Mutations in a Designed Minibinder Against a Bacterial Glutathione S-Transferase

The target is a glutathione S-transferase from bacteria.

Target sequence: MIAPRLEDCVNDLCPITRRPVSPDALTYYKGKVVGFADRQARDTFLAAMLAFETAIQPPPEVRYSMPLKKRQKELEAA

Starting binder, the first reference: DSEYSIMEVAKAILRVGELIAEKSDDPELKEAVRKFRRVVNELRNGEPDAEDEEKIKELAKKVWRLFLKILGLD

The two are predicted to dock like this:
Amino acid sequence: MIAPRLEDCVNDLCPITRRPVSPDALTYYKGKVVGFADRQARDTFLAAMLAFETAIQPPPEVRYSMPLKKRQKELEAA
Amino acid sequence: DSEYSIMEVAKAILRVGELIAEKSDDPELKEAVRKFRRVVNELRNGEPDAEDEEKIKELAKKVWRLFLKILGLD
Repeated sequence: MIAPRLEDCVNDLCPITRRPVSPDALTYYKGKVVGFADRQARDTFLAAMLAFETAIQPPPEVRYSMPLKKRQKELEAA
Repeated sequence: DSEYSIMEVAKAILRVGELIAEKSDDPELKEAVRKFRRVVNELRNGEPDAEDEEKIKELAKKVWRLFLKILGLD
């Protein structure tokens, strides 16, 4: 519910562009405020984070609801 | 079946890694990104084996961890 604030941002420069962080391009990540130079840079980072969490290191909830049934069905088909 | 193939995931992470590594002075990140790019480029016709997938996941985790270290989130 609390909007992220530039004062709380952990980085001064956008890691993607090395330009100053914009208050319009902030996001929460791992309980901290992370910032980017523009919304395009932020969205590029978020897309990679989603891909990483979806296929490489999924959150625990995905573990419980989906992989177990898919694994069983796959083994039976083989 | 799955929304993303492992190759599409690897390309997405590599794109961000290359952008950050180009602007960063961190030699560990630059090397990790170079290794990751090489493996992604060497994959056969887009059909990685289980060993290839495991290697991709390991390199992607390393690149991602180095991103977080640069941001001070490690």

All structures and binding outcomes described here were computed, not measured in the laboratory.

1. The first mutant carried Ser2→Leu, Leu19→Asn and Trp64→Gln, and was strongly disfavored by the calculation. In the reference, binder Trp64, on the third helix, hydrogen-bonded to target Tyr29 and lay against Phe45, Ala48, Met49 and Phe52. Leu19, on the first helix, touched target Ile16, while Ser2 had no steady contact. The mutant had no reliable modelled placement. Glutamine lacks tryptophan's aromatic surface, a likely handicap among these residues, though the three mutations were not separated. The reference was kept.

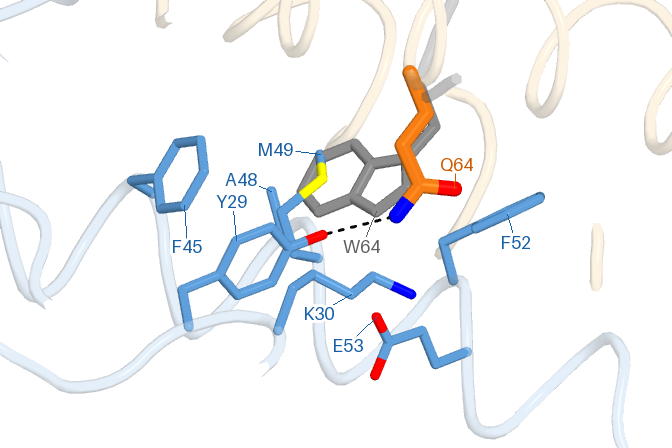
Binder mutation Trp64→Gln near target residues Tyr29, Phe45, Met49 and Phe52, with the old side chain in gray, the new one in orange and the target in blue. The close-ups each come from a single predicted structure, whose polar contacts are dashed; some don't hold up in repeat predictions, and the text doesn't count them.

2. Next came Leu19→Tyr, Lys61→Phe and Leu71→Val. Computed binding went down sharply, and the reference stayed. Leu19 had touched target Ile16, Lys61 had lain along Phe52 and Ile56, and Leu71, late in the third helix, had met Asn11 and Pro15. No dependable pose emerged for the mutant. All three new side chains are nonpolar or aromatic, so greasy character alone was evidently not enough; the contacts do not show which change did the harm.

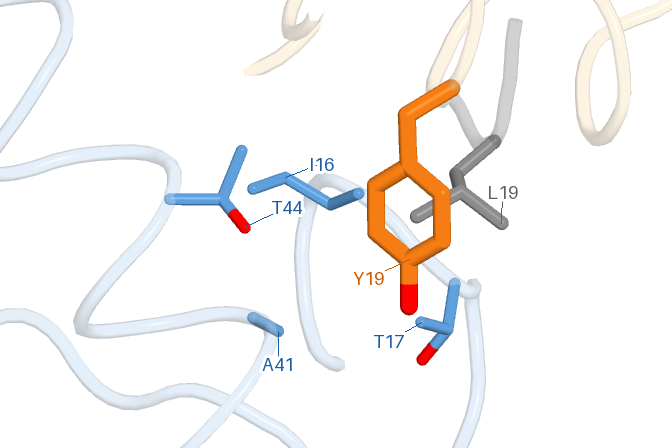
Binder mutation Leu19→Tyr near target residues Ile16, Thr17, Ala41 and Thr44.

3. Lys61→Met, Leu71→Asn and Leu73→Met were tried together, and the mutant was predicted to weaken binding, though less drastically than the two before it. In the reference, Leu73, in the tail after the third helix, rested against target Tyr29, Lys32 and Val34. Again the model could not place the mutant with confidence. Asparagine is polar where Leu71 had met Pro15, which may have cost nonpolar contact. The reference was unchanged.

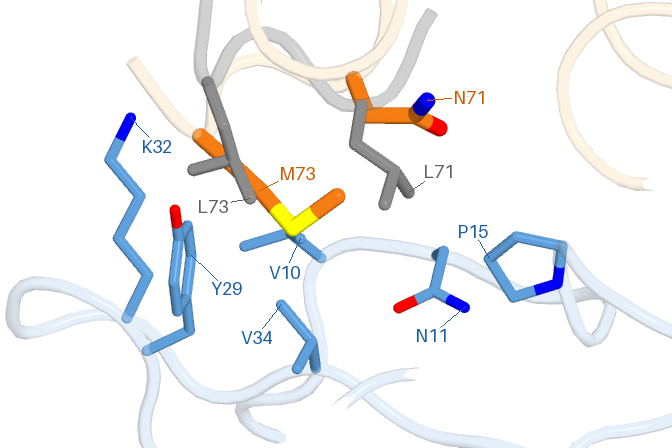
Binder mutations Leu71→Asn and Leu73→Met near target residues Asn11, Pro15, Tyr29, Lys32 and Val34.

4. The mutant with Val16→Phe, Ala60→Tyr and Trp64→Val was computed to be highly unfavorable. Val16, on the first helix, had contacted target Thr44 and Ala48; Ala60, on the third, had only grazed Phe52 and Ile56. Two small residues thus became large while the large Trp64 became small. A plausible inference is that this redistribution of bulk did not suit the site, but with no trustworthy pose it remains untested. The reference carried on.

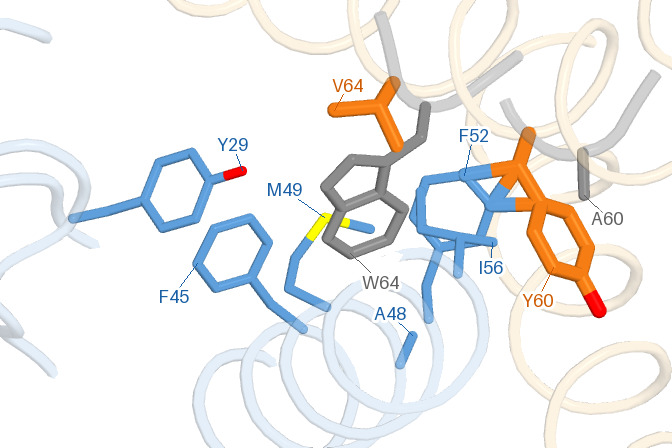
Binder mutations Ala60→Tyr and Trp64→Val near target residues Tyr29, Phe45, Met49, Phe52 and Ile56.

5. With Val16→Ala, Leu68→Val and Leu71→Gln, the modelled interaction became much weaker. Leu68, on the third helix, had touched target Tyr29, Val16 had met Thr44 and Ala48, and Leu71 had met Asn11 and Pro15. Each mutation shortened a nonpolar side chain or made it polar, so lost nonpolar surface is a reasonable suspicion. The mutant's own contacts could not be read reliably, and the reference was retained.

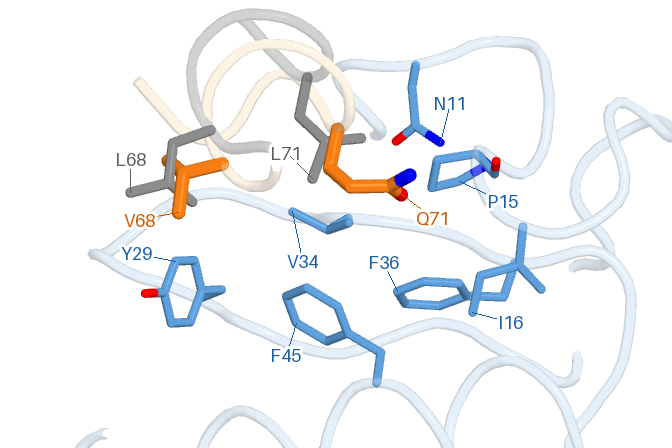
Binder mutations Leu68→Val and Leu71→Gln, laid onto the earlier design's pose, near target residues Asn11, Pro15, Tyr29 and Phe45.

6. Leu19→Glu, Ile20→Asn and Lys57→Leu followed, and the calculation disfavored them strongly. Leu19 and Ile20 are neighbors on the first helix, and both had touched target Ile16, Ile20 reaching Pro15 as well. Lys57, on the third helix, had contacted Ile56. Placing a charged and a polar side chain beside Ile16 probably suited that nonpolar patch poorly. The pose was uncertain, Lys57→Leu was not tested separately here, and the reference stood.

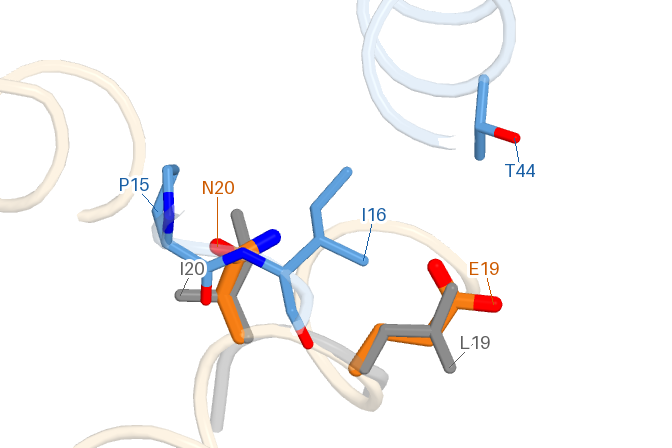
Binder mutations Leu19→Glu and Ile20→Asn, laid onto the earlier design's pose, near target residues Pro15, Ile16 and Thr44.

7. Leu19→Val, Leu68→Arg and Leu73→Gly gave a mutant predicted to bind far more weakly, so the reference was kept. Leu73 had covered target Tyr29, Lys32 and Val34, and Leu68 had also met Tyr29. Glycine has no side chain with which to replace the leucine's contacts, and arginine brought positive charge to a region containing Lys30 and Lys32. Either could have contributed, but no settled pose was available to decide.

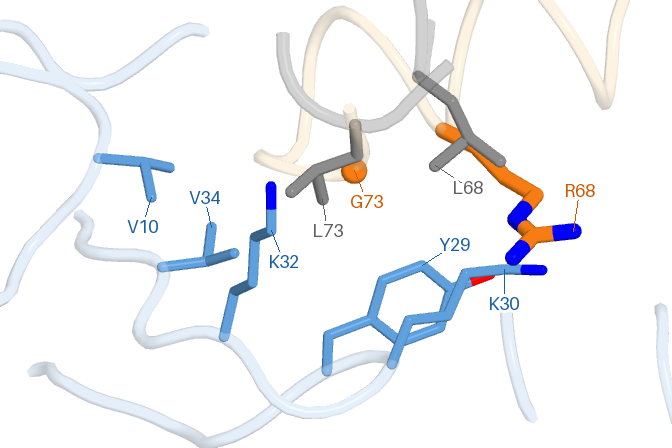
Binder mutations Leu68→Arg and Leu73→Gly, laid onto the earlier design's pose, near target residues Tyr29, Lys30, Lys32 and Val34.

8. The mutant combining Val9→Leu, Leu71→Ile and Leu73→Glu fared badly: computed binding fell by a large margin. Val9, near the start of the first helix, had lain against target Ala51, Ala55 and Ile56. Glutamate at position 73 might have been drawn to target Lys32, yet any such attraction did not rescue the combination. The model found no convincing placement, leaving the cause open and the reference in force.

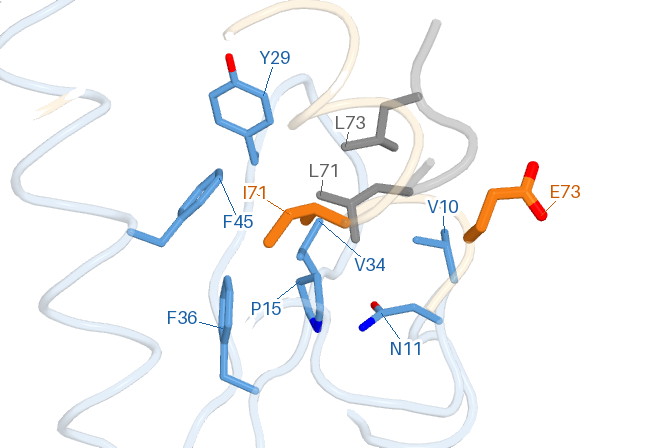
Binder mutations Leu71→Ile and Leu73→Glu, laid onto the earlier design's pose, near target residues Asn11, Pro15, Tyr29 and Val34.

9. Lys61→Asp and Leu68→Val were computed to be unfavorable, by a plain rather than a large step. This time the pose was readable. Asp61 still touched target Phe52 but lost Ile56, Val68 kept Tyr29, and the unchanged Leu71 lost Asn11. Aspartate's shorter side chain may explain the narrower reach at position 61. The reference did not change.

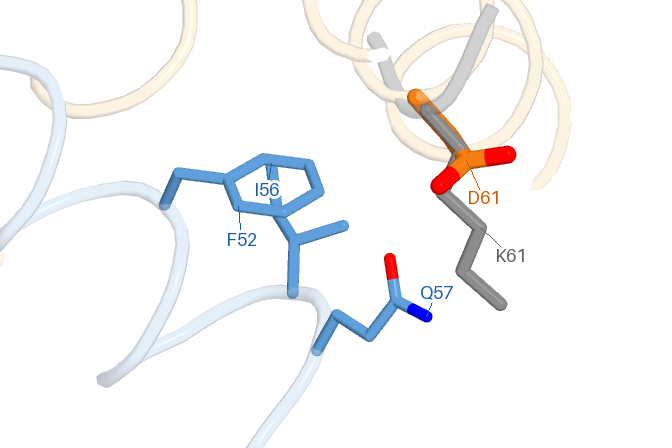
Binder mutation Lys61→Asp near target residues Phe52, Ile56 and Gln57.

10. Val16→Ala, Trp64→Tyr and Leu73→Lys were combined next, and binding was predicted to weaken greatly. The reference's Trp64 had bonded to target Tyr29 amid several nonpolar neighbors, and Leu73 had met Tyr29, Lys32 and Val34. Lysine at 73 put positive charge near Lys32, a probable source of repulsion. Tyrosine kept an aromatic ring at 64, but the uncertain pose gave no verdict on it. The reference remained.

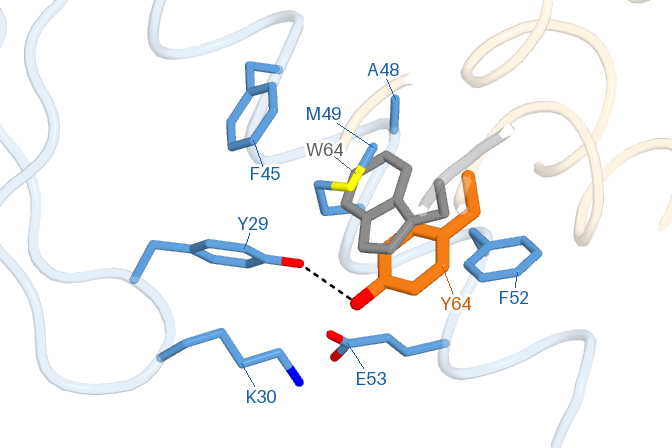
Binder mutation Trp64→Tyr near target residues Tyr29, Lys30, Phe45, Met49, Phe52 and Glu53.

11. Leu19→Arg, Trp64→Tyr and Phe67→Ile made a mutant strongly favored by the calculation, and it became the new reference. Tyr64 exchanged the hydrogen bond to target Tyr29 for bonds to Lys30 and Glu53, while still touching Met49 and Phe52. Ile67 gained contacts with Phe45 and Met49, where Phe67 had none that were steady; Arg19 kept Ile16. Tyrosine's combination of ring and hydroxyl plausibly suited this mixed surface, though the gain belongs to the trio.

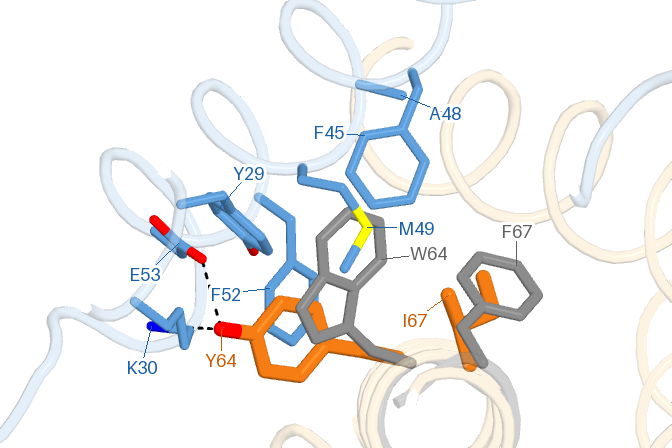
Binder mutations Trp64→Tyr and Phe67→Ile near target residues Lys30, Phe45, Met49, Phe52 and Glu53.

12. On this reference, Lys23→Asn and Lys57→Leu were predicted to strengthen binding, and the mutant was carried forward. At the end of the first helix, Asn23 kept its contacts with target Thr17 and Arg18, and its side chain gained a hydrogen bond to the backbone of Ile16. Removing a positive charge beside Arg18 probably eased repulsion. Leu57 moved its contact from Ile56 to Phe52. The two contributions were not separated.

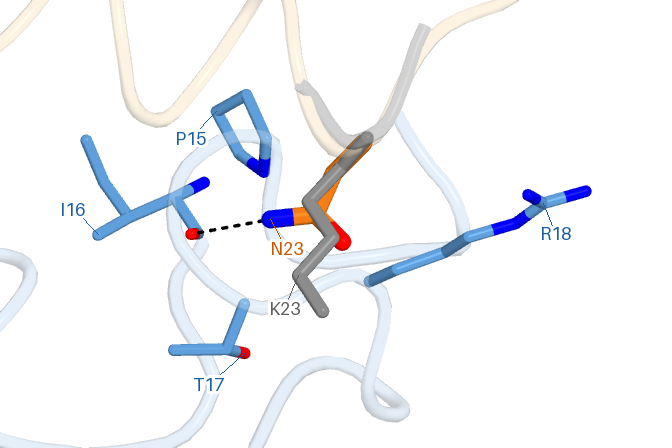
Binder mutation Lys23→Asn near target residues Pro15, Ile16, Thr17 and Arg18.

13. Asp1→Ser, Ala12→Lys and Ile13→Met were favored by the calculation, a plain improvement that set a new reference. Ser1, like Asp1, had no steady contact. On the first helix, Lys12 held on to target Ala48, and Met13 retained Met49 and Phe52 while giving up Ala48. Elsewhere Tyr4 gained Ala51, Val9 gained Ala55 and Arg15 gained Thr44. Methionine kept position 13 nonpolar, which probably helped preserve its contacts; the source of the gain is unresolved.

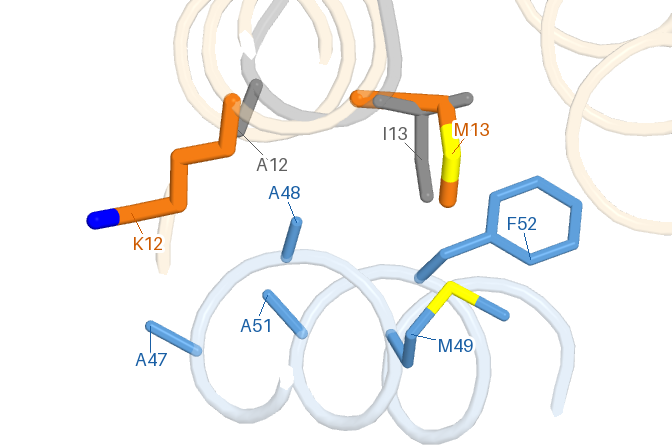
Binder mutations Ala12→Lys and Ile13→Met near target residues Ala48, Met49, Ala51 and Phe52.

14. Met13→Tyr and Leu71→Ile sent computed binding sharply down, so the reference was kept. Yet Tyr13 touched target Ala48 as well as Met49 and Phe52, and Ile71 added Val34 to Pro15 and Phe45. Binder Asp25 even formed a salt bridge with Arg18. Against this, Tyr4, Lys12 and Arg15 lost their contacts with Ala51, Ala48 and Thr44. These changes do not clearly explain so large a fall.

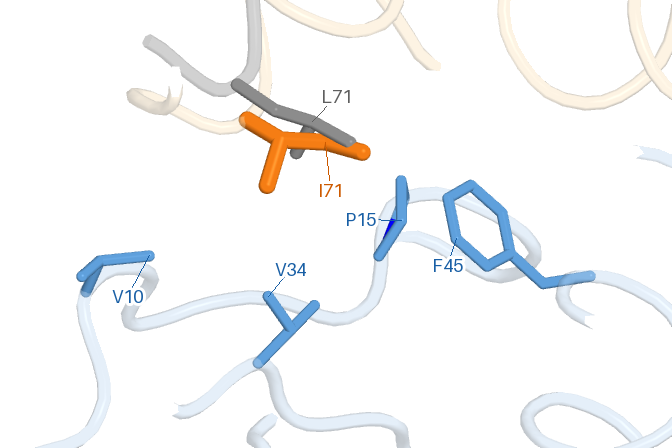
Binder mutation Leu71→Ile near target residues Val10, Pro15, Val34 and Phe45.

15. The mutant with Met13→Ala, Arg19→Gln and Ile67→Val was strongly disfavored by the calculation. Ala13 kept target Phe52 but lost Met49, as its much smaller side chain would suggest. Gln19 still touched Ile16 but lost the hydrogen bond that Arg19's side chain had made to that residue's backbone. Val67 kept Met49. The shares of the three mutations are unknown, and the reference stood.

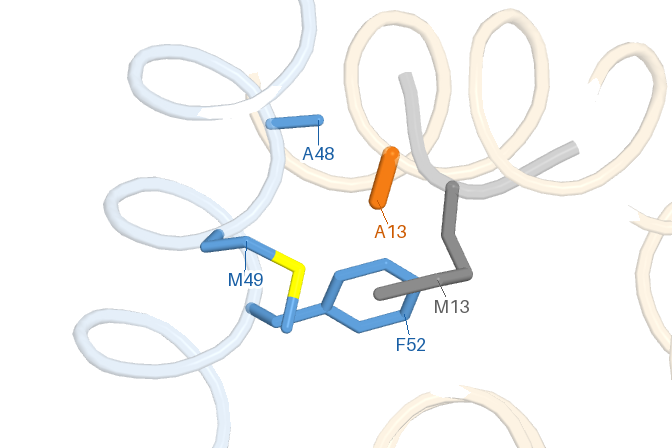
Binder mutation Met13→Ala near target residues Ala48, Met49 and Phe52.

16. Arg19→Gln, Asn23→Leu and Leu68→Ala were computed to be highly unfavorable, leaving the reference in place. Two side-chain hydrogen bonds to the backbone of target Ile16 vanished, one from Arg19 and one from Asn23. Ala68 had no steady contact, whereas Leu68 had covered Tyr29, Lys30 and Met49. Leucine cannot form a side-chain hydrogen bond, and alanine offers little surface, so both losses may have counted.

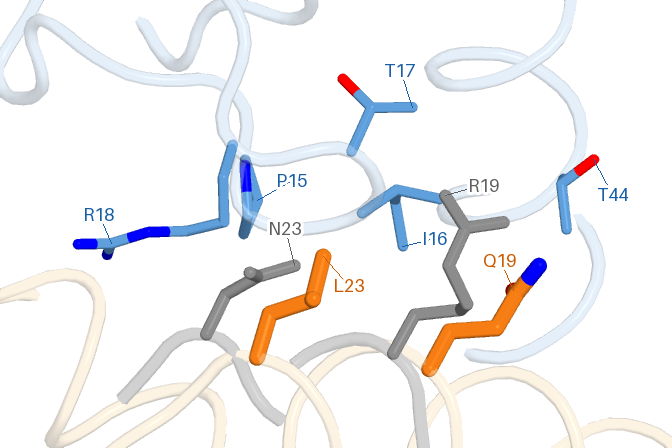
Binder mutations Arg19→Gln and Asn23→Leu near target residues Pro15, Ile16, Thr17, Arg18 and Thr44.

17. Val9→Tyr, Lys12→His and Arg19→Lys were predicted to weaken binding, by a plain margin. Tyr9 gained target Thr54 but lost Phe52. His12 made only slight contact with Ala48 and Ala51, and Lys19 only grazed Pro15 and Ile16, without Arg19's hydrogen bond. Positive charge alone therefore seems not to replace arginine at 19, though the combination prevents a firm assignment. The reference was unchanged.

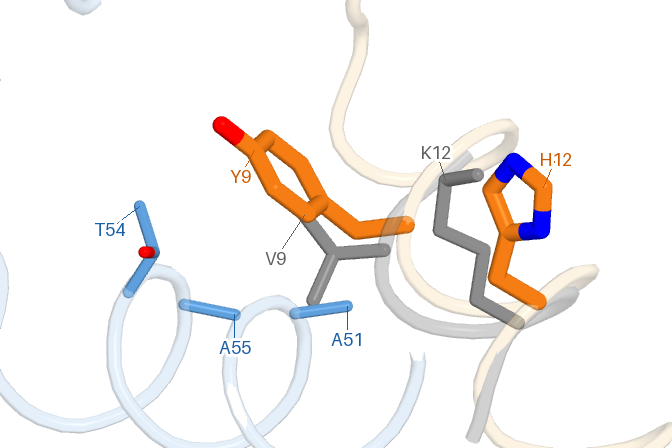
Binder mutations Val9→Tyr and Lys12→His, with the old binder laid onto the new pose, near target residues Ala51, Thr54 and Ala55.

The best design overall was the mutant from paragraph 13, which the calculation favored strongly over the starting binder.

Final binder: SSEYSIMEVAKKMLRVGERIAENSDDPELKEAVRKFRRVVNELRNGEPDAEDEEKILELAKKVYRLILKILGLD

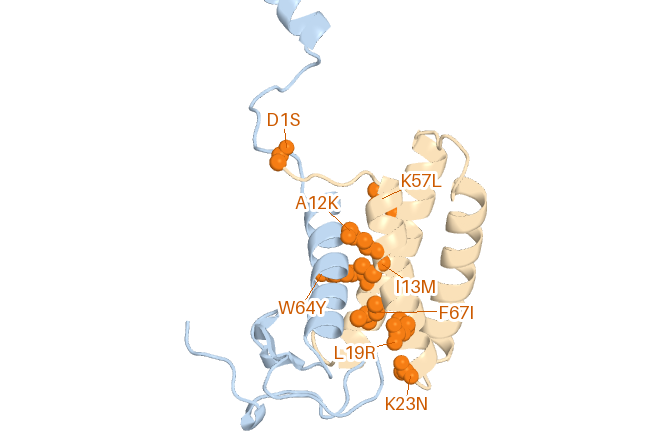
The whole final complex, with the target in pale blue, the binder in pale orange and the side chains that differ from the start as orange spheres.

What this target wants from a binder, according to the predictions, is a mostly nonpolar face with a few well-placed polar groups. On the first helix, Val9, Met13, Val16 and Ile20 cover target residues from Pro15 to Ala55, and every replacement tried for these four in the final design accompanied weaker computed binding. Arg19 and Asn23 add side-chain hydrogen bonds to the backbone of Ile16; the predictions favor keeping both.

On the third helix, position 64 favors tyrosine, which can meet Met49 and Phe52 while bonding to Lys30 and Glu53, but only in a suitable background, since it also appeared in a failed combination. Leu68, Leu71 and the tail's Leu73 are best left as leucine: polar, charged and smaller substitutes, and even isoleucine at 71, all came with losses. Lys61 also did better than phenylalanine, methionine or aspartate. It seems wise to avoid added positive charge near Arg18 or Lys32, and shortened side chains over Tyr29 and Met49. Because most mutations were tested in groups, these are leanings rather than proven rules for single residues.